Predicted effects of substitutions in a three-contact-helix minibinder against an F420-dependent oxidoreductase

The target is a TIGR03618 family F420-dependent PPOX class oxidoreductase from Saccharopolyspora, and the binder is an 81-residue helical minibinder. The site poses a mixed chemical problem. One part is nonpolar, with P39, W41, V124, V127 and M128 of the target; another is strongly basic, with K59, R131, K134 and R135; and the aromatic residues W52 and Y54 lie among them. A binder must therefore bury greasy side chains and answer positive charge within a small area. Every structure and every effect described here is computed from models and their interface scores; none is measured in the laboratory.

Target sequence: MSRRGQITMSEDEIVEFIDERRVVVLASVKSDGRPHLVPMWFVPNGTTIEVWSYGRSQKTVNLRRDPRATLLLETGTDYGELRGVSLECGVEVFDEPEEVERLGLAIAVRYGQLTEAEAKDDGVREVMRGRAAKRVGFRFTPTRTLSWDHRKLGGTY

Starting binder sequence: MSEERREEIDRIIEEVRAVGRESGRRGRLLAIHVILAAGNLRLAGDDPEEVALHKAELREVRARLDADTARLRELVDLLLR

Modelled complex:
Amino acid sequence: MSRRGQITMSEDEIVEFIDERRVVVLASVKSDGRPHLVPMWFVPNGTTIEVWSYGRSQKTVNLRRDPRATLLLETGTDYGELRGVSLECGVEVFDEPEEVERLGLAIAVRYGQLTEAEAKDDGVREVMRGRAAKRVGFRFTPTRTLSWDHRKLGGTY
Amino acid sequence: MSEERREEIDRIIEEVRAVGRESGRRGRLLAIHVILAAGNLRLAGDDPEEVALHKAELREVRARLDADTARLRELVDLLLR
């Protein structure tokens, strides 16, 4: 087995790694071809990743024009602890108010801004509905995945 | 202190009770709104368009906080006279 094959994550490891991360880097392409990179909070479902953003943001403009996105999740500083997943994705943009509100609530719960009980409170949902009205959702579905887990090199040093 | 002033204080106390009941609920929702908006600002990094959008949301929340507390401040000022 090559060292590259040795450090590749299984499908289950990729799902677990994504779920453990709290920040994804979203890469999109500006009109002049320059990459636009931004850290995002996200909600995973397996390897599918959802984020939201203001409808007029640079990333929204980029992805409506050119729906190719690459997502990066990574951790570690020491060589033997580096881990990462790079996802080349197709992109669905959605703006149905109930779907965007659902996503906003899910993000808020995942990142500890709301409890699950607060996310069901009518007043809190009304606040979120107002915020969702200014935003769109993005659903990223991987078409190509790269991964590395340098902790798997430990037995071969 | 005149009897008129004592009656005015009693009316102010009753209004403070009513304002207080509703302000507690609205204050909690405004605090939640601040928390939600602050999370976005924390993540925005140094992208000036994203920062400007999140700060605009916080200014809207601040304006509602100011409006929600305005009556209570007015009632306190009446008591301070």
């Amino acid at each position: 087995m090559s060292r590259r094959g040795q450090i590749t994550m299984s499908e289950d490891e990729i799902v677990e790694f994504i779920d453990e991360r709290r920040v994804v880097v979203l890469a999109s392409v500006k009109s002049d071809g320059r990459p636009h990179l931004v850290p995002m909070w996200f909600v995973p479902n397996g390897t599918t990743i959802e984020v939201w953003s203001y409808g007029r943001s640079q990333k929204t403009v980029n992805l409506r024009r050119d729906p190719r996105a690459t997502l990066l999740l990574e951790t570690g500083t020491d060589y033997g602890e580096l881990r990462g997943v790079s996802l080349e994705c197709g992109v669905e943009v959605f703006d149905e108010p109930e779907e965007v509100e659902r996503l906003g609530l899910a993000i808020a719960v995942r990142y500890g801004q709301l409890t699950e009980a607060e996310a069901k409170d009518d007043g809190v949902r009304e606040v979120m509905r107002g915020r969702a009205a200014k935003r769109v959702g993005f659903r990223f579905t991987p078409t190509r995945t790269l991964s590395w887990d340098h902790r798997k090199l430990g037995g071969t040093y | 202190m005149s009897e008129e002033r004592r009656e005015e204080i009693d009316r102010i106390i009753e209004e403070v009770r009513a304002v207080g009941r509703e302000s507690g609920r609205r204050g909690r929702l405004l605090a939640i709104h601040v928390i939600l908006a602050a999370g976005n600002l924390r993540l925005a990094g140094d992208d000036p368009e994203e920062v400007a959008l999140h700060k605009a949301e916080l200014r809207e929340v601040r304006a509602r906080l100011d409006a929600d507390t305005a009556r209570l401040r007015e009632l306190v000022d009446l008591l301070l006279r």

In the starting model, helix 2 of the binder supplies L29, I32, H33, I35, L36 and L43, which cover the nonpolar surface, while helix 3 supplies E50, L53, H54, E57 and E60, which face Y54 and the basic residues. Each design below is compared with the template, meaning the best design so far.

The first design combines L to N at position 29, L to F at position 36 and D to N at position 47. Here is the call for the three together: predicted binding is down, and the template stays. In the template, L29 packs against target G123 and V124, and L36 sits among Q113, L114, M128 and R131, while D47 has no real target contact. The model does not place the variant reliably, so its new contacts are unknown. A plausible reason is that polar N29 suits a nonpolar patch poorly, but the three effects cannot be separated.

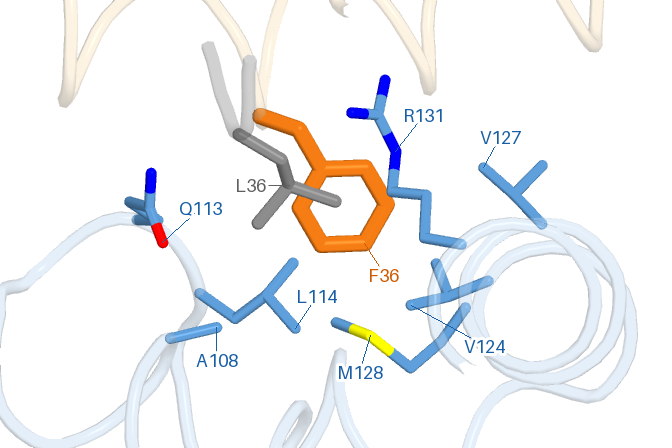
Close-up of L36F, with the old side chain gray, the new one orange and the target's A108, Q113, L114, V124, V127, M128 and R131 blue. Only one of the repeated predictions is pictured each time, with dashes for its possible hydrogen bonds; the text follows the consensus of the predictions, so the two can differ.

The next design carries N to W at position 40 and E to Y at position 57. For this binder, the pair is predicted to hinder binding, so the template is kept. N40 lies at the edge of target R131 and R135 with only slight contact. E57 does much more: it hydrogen-bonds to target Y54 and forms salt bridges with R131 and R135. The variant has no dependable pose, but neither new side chain carries a negative charge, and the loss of E57's charge probably matters.

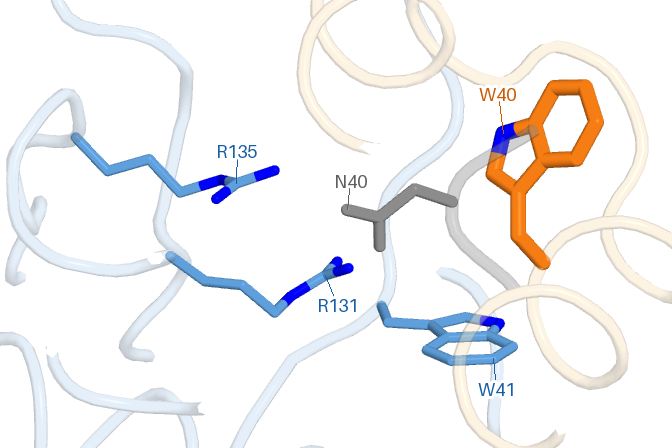
Close-up of N40W, with the target's W41, R131 and R135.

Three substitutions on helix 3 follow: E to S at position 49, H to M at position 54 and E to V at position 57. Honestly, the triple mutant looks like a step backward in the predictions, and the template is unchanged. E49 makes no meaningful target contact, H54 packs against target Y54, and E57 pairs with the two arginines. Valine cannot form a salt bridge, which may explain the result, although the variant's own contacts are not resolved and the other two changes may contribute.

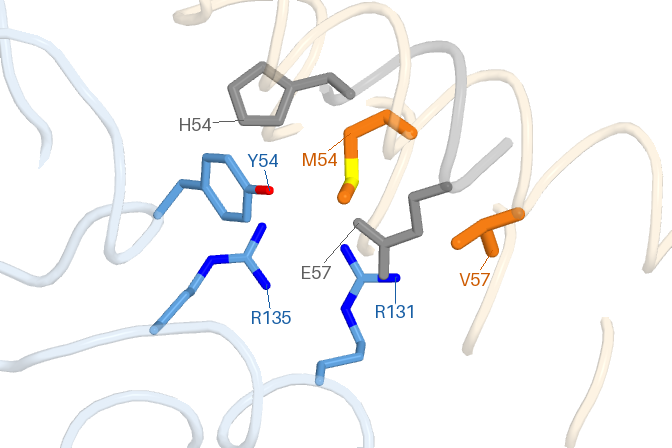
Close-up of E57V and H54M, with the target's Y54, R131 and R135.

The next design joins I to W at position 35 with E to M at position 57. With both introduced, the predicted affinity of the binder for the target fell, and neither is carried forward. I35 packs on target Q113 and hydrogen-bonds to it through its backbone; tryptophan is far bulkier and may not fit there. Methionine, for its part, is uncharged and cannot pair with R131 or R135. The model gives no trustworthy placement with which to weigh the two.

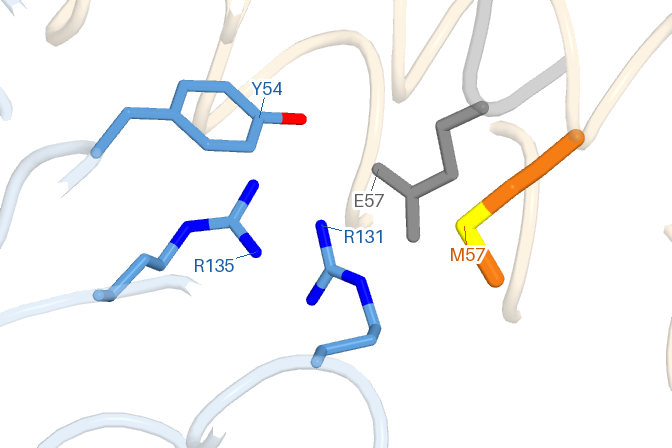
Close-up of E57M, laid onto the earlier design's pose, with the target's Y54, R131 and R135.

The next pair is L to K at position 43 and E to Q at position 57. Here is the call for this pair: predicted binding is down, and the template stands. L43 packs against target P39, M40 and W41, a largely nonpolar setting in which a charged lysine is likely to be costly. Glutamine at position 57 stays polar and close to glutamate in size but lacks its charge. Either change could be responsible, and the new contacts cannot be read with confidence.

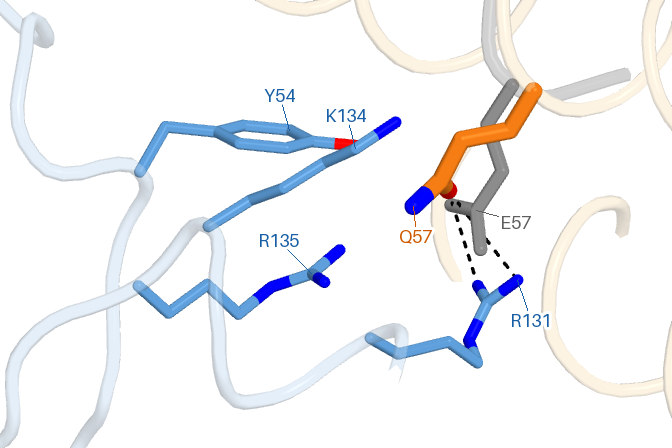
Close-up of E57Q, with the target's Y54, R131, K134 and R135.

A single substitution comes next, N to I at position 40. For this binder, it is predicted to hinder binding, and the template keeps N40. Asparagine touches target R131 and R135 only lightly, so little is lost in listed contacts. Isoleucine, however, places a nonpolar side chain beside two arginines and cannot hydrogen-bond to them, which is a likely reason. The variant's pose is uncertain.

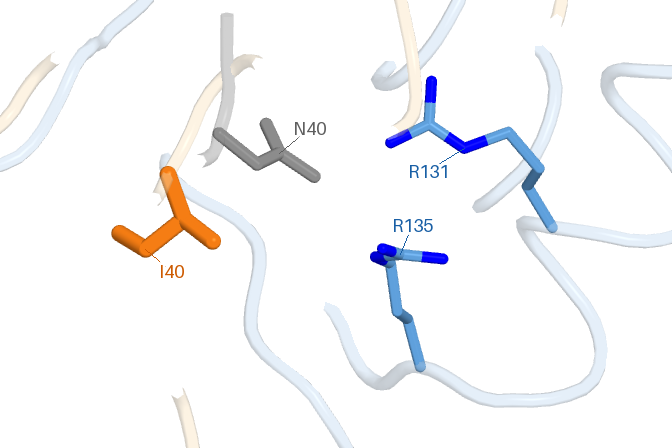
Close-up of N40I, with the target's R131 and R135.

The next design carries L to E at position 36 and A to Q at position 37. Honestly, the double mutant looks like a step backward by prediction, so the template is retained. L36 packs on target Q113, L114, M128 and R131, whereas A37 only grazes R131. Although R131 is basic, a charged glutamate probably pays a price beside L114 and M128. No reliable pose shows what it does instead, and the contribution of Q37 is not isolated.

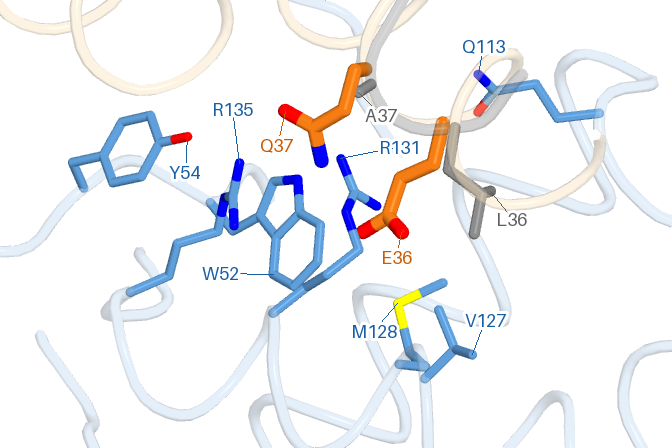
Close-up of L36E and A37Q, laid onto the earlier design's pose, with the target's W52, Y54, Q113, V127, M128, R131 and R135.

Attention then shifts to position 50, with E to S. With this substitution introduced, the predicted affinity of the binder for the target held steady, and the template is not replaced. E50 forms a salt bridge with target K59; S50 gives that up and keeps only marginal contact with Y54, S57 and K59. The salt bridge therefore seems to add little net benefit in this context.

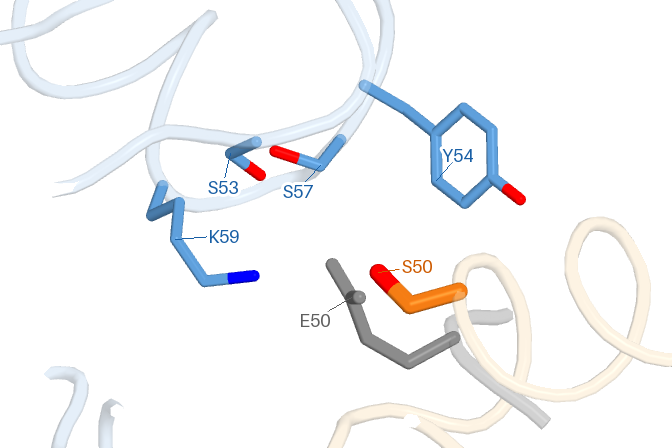
Close-up of E50S, with the target's S53, Y54, S57 and K59.

The next design pairs H to Y at position 54 with D to E at position 77. Here is the call for the pair: predicted binding is flat, and the template remains. The binder's new Y54 packs on the target's own Y54, just as H54 did, so one aromatic side chain replaces another. Position 77, on helix 4, has no steady target contact before or after. N40 gains a hydrogen bond to target R131, without a visible net benefit.

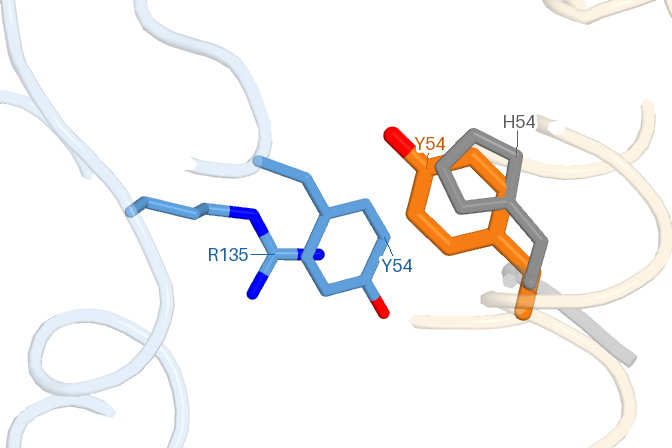
Close-up of H54Y, with the target's Y54 and R135.

Position 50 is changed again, now E to N. For this binder, the substitution is predicted to be binding-neutral, and it is not adopted. N50 loses the salt bridge with target K59 and touches only S57 and K59, weakly. The hydrogen bond between E57 and target Y54 also disappears. Asparagine remains polar, which may help it sit harmlessly at this site.

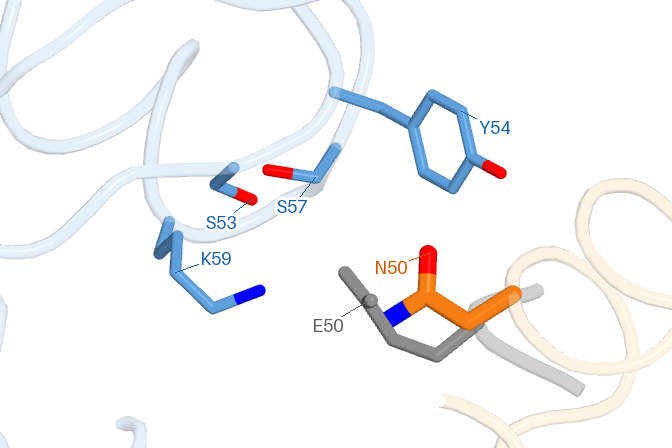
Close-up of E50N, with the target's S53, Y54, S57 and K59.

The next design combines L to Y at position 36 with E to D at position 50. Honestly, the double mutant looks like a step backward in the model, and the template is unchanged. L36 is surrounded by target Q113, L114, M128 and R131, and tyrosine is both larger and more polar, so a poor fit is a reasonable guess. D50 keeps the acid that faces K59. The variant's contacts are unresolved, and this design alone does not separate the two effects.

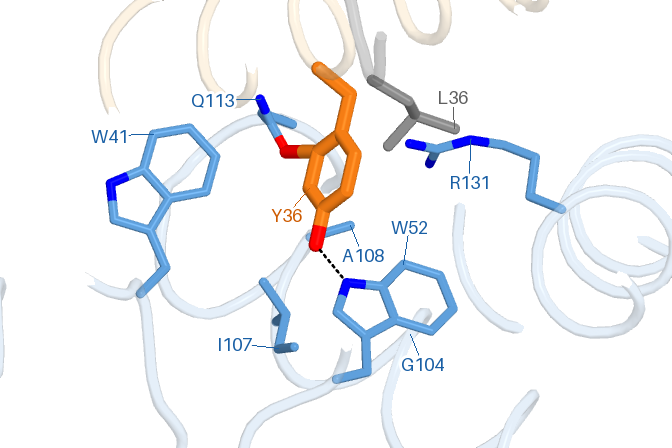
Close-up of L36Y, with the target's W41, W52, G104, I107, A108, Q113 and R131.

Position 43 returns with L to M. With this substitution introduced, the predicted affinity of the binder for the target rose, and M43 enters the template. L43 packs on target P39, M40 and W41; M43 keeps all three and adds V23, plausibly because its longer nonpolar side chain reaches further. Elsewhere, N40 gains hydrogen bonds to R131 and R135, while E57 loses its hydrogen bond to Y54 and its salt bridge with R135.

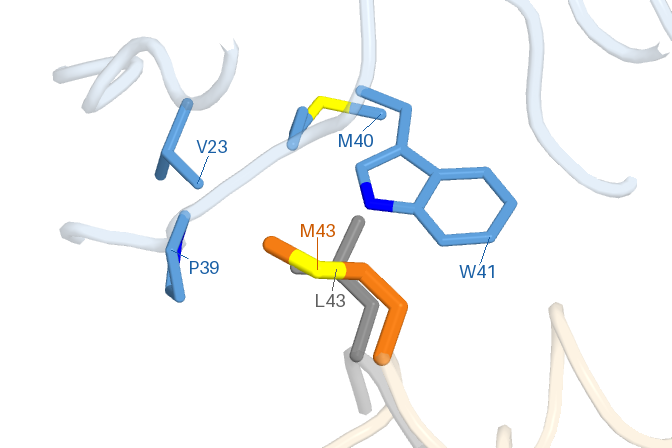
Close-up of L43M, with the target's V23, P39, M40 and W41.

On that template, N to E at position 40 is joined by L to F at position 53. Here is the call for the pair: predicted binding is up, and both become part of the template. N40 hydrogen-bonds to target R131 and R135; E40 forms salt bridges with both and hydrogen-bonds to W52. L53 packs on target Y54, and F53 covers R135 as well. E57 regains its salt bridge with R135, although H54 loses its contacts with Y54. Opposite charge at position 40 is a likely contributor, but the pair is not separated.

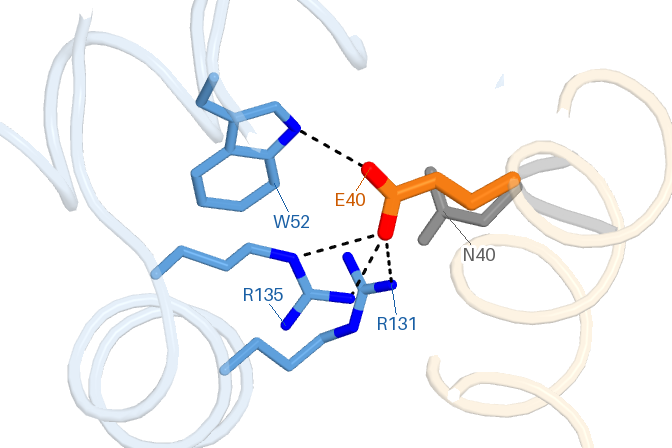
Close-up of N40E, with the target's W52, R131 and R135.

The next design carries L to I at position 29, L to M at position 36 and E to K at position 50. For this binder, the trio is predicted to hinder binding, and the template is kept. I29 retains target G123 but loses V124. M36 keeps the contacts of L36. The clearest liability is K50, which exchanges a salt bridge with target K59 for a like charge close by, though the other changes cannot be excluded.

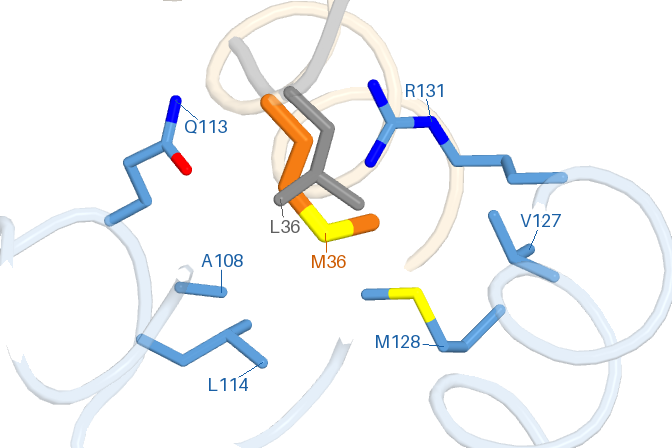
Close-up of L36M, with the target's A108, Q113, L114, V127, M128 and R131.

Three further substitutions arrive together: E to T at position 22, H to R at position 33 and H to Y at position 54. Honestly, the triple mutant looks like a large improvement in the predictions, and all three join the template. Position 22 has no steady target contact in either form. R33 keeps V127 but drops H33's packing on R131, and position 54 only brushes R135 both before and after. The gains lie elsewhere: R25 forms a salt bridge with target D121, and I32 reaches L114. These may help, but they hardly account for so large an effect, and no single substitution can be credited.

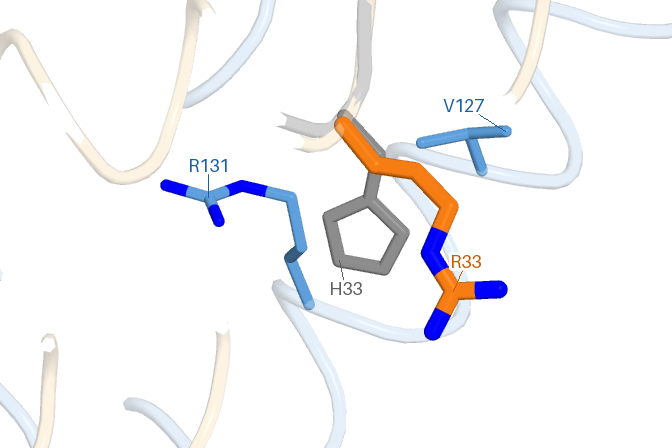
Close-up of H33R, with the target's V127 and R131.

E to D at position 50 is now tried alone. With it introduced, the predicted affinity of the binder for the target held steady, and the template keeps E50. D50 preserves the salt bridge with target K59 and the packing on Y54, and adds hydrogen bonds to Y54 through both its backbone and its side chain. Keeping the acid probably explains why nothing is lost; why the added bonds bring no gain is unclear. The result also makes D50 a less likely culprit in the earlier pairing with Y36, although the template has since changed.

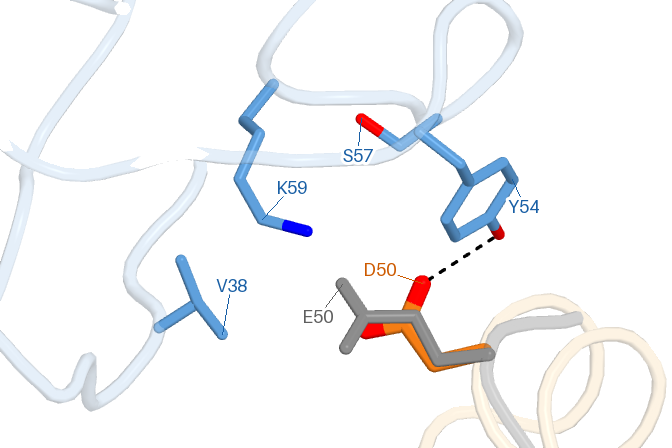
Close-up of E50D, with the target's V38, Y54, S57 and K59.

The next substitution lies on helix 1, E to A at position 15. Here is the call for it: predicted binding is up, and A15 enters the template. Neither E15 nor A15 has a steady contact with the target, so the interface offers no explanation for the gain.

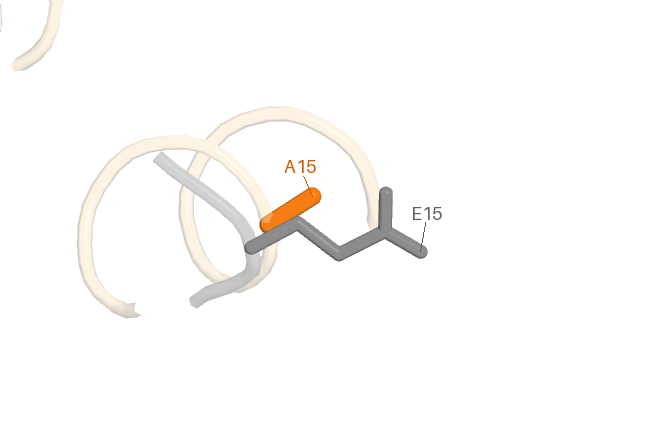
Close-up of E15A, where no target residue is close enough to be drawn.

The next design combines E to M at position 50 with E to W at position 57. For this binder, the pair is predicted to hinder binding severely, and the template stays as it was. M50 has no steady target contact, whereas E50 pairs with K59 and packs on Y54. W57 still packs on R131 but loses the salt bridges with R131 and R135. Contacts made by L36, E40 and F53 also drop out. Removing two acids from a basic region is the probable cause, with the shares of each unknown.

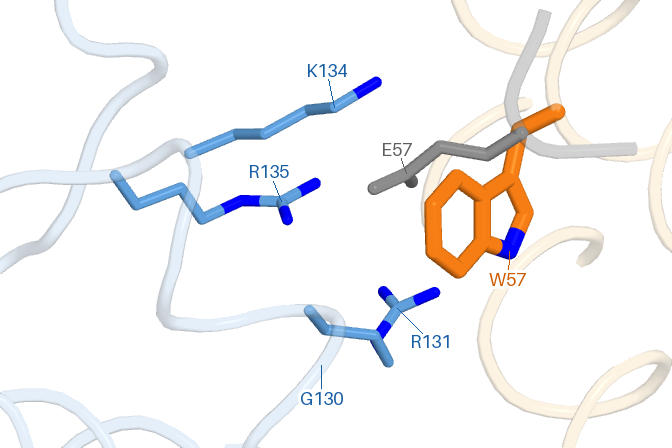
Close-up of E57W, with the target's G130, R131, K134 and R135.

The best design overall is therefore the template that took up A15. It carries seven substitutions relative to the start (E15A, E22T, H33R, N40E, L43M, L53F and H54Y), and its predicted binding is far better than that of the starting design.

Final binder sequence: MSEERREEIDRIIEAVRAVGRTSGRRGRLLAIRVILAAGELRMAGDDPEEVAFYKAELREVRARLDADTARLRELVDLLLR

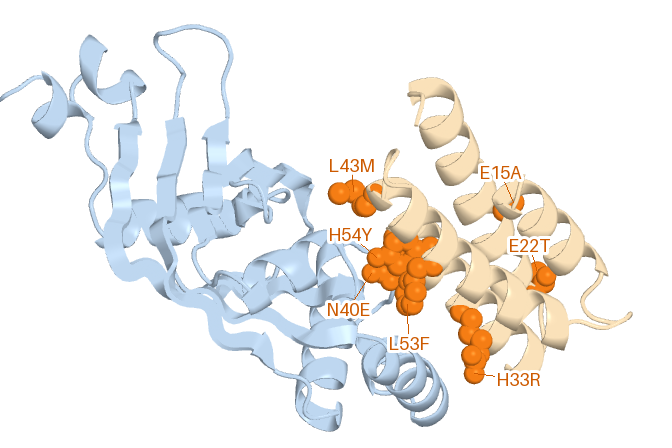
The whole final complex, with the target pale blue, the binder pale orange and the side chains that differ from the start shown as orange spheres.

Taken together, the predictions favor a binder that matches this target's two kinds of surface separately. Against the nonpolar part, helix 2 should present medium-sized greasy side chains. Leucine at position 36 is the safest choice: F, Y, E and M all appear in weaker designs, though always with other changes. Leucine at position 29 is likewise favored over N and I, with the same doubt. At position 43, facing P39 and W41, methionine is predicted to improve on leucine in a clean single test, while lysine appears only in a weaker pair.

Against the basic part, the predictions favor acids. E57 faces R131 and R135, and every design that replaces it, with Y, V, M, Q or W, is predicted to be worse, although never as a lone change. Position 40 should not be nonpolar beside the same arginines, since isoleucine alone is predicted to hurt; glutamate belongs to an improved pair with F53, whose aromatic ring packs on Y54, K134 and R135 in the final model. Position 50 is more forgiving: S, N and D are each predicted to be neutral alone, while K and M occur only in weaker combinations, so a positive charge near K59 is best avoided.

Some gains remain unexplained. A15 helps in the model without touching the target, and the large benefit shared by T22, R33 and Y54 cannot be assigned to any one of them. Contacts are a useful guide at this site, but not a complete account of what the predictions reward.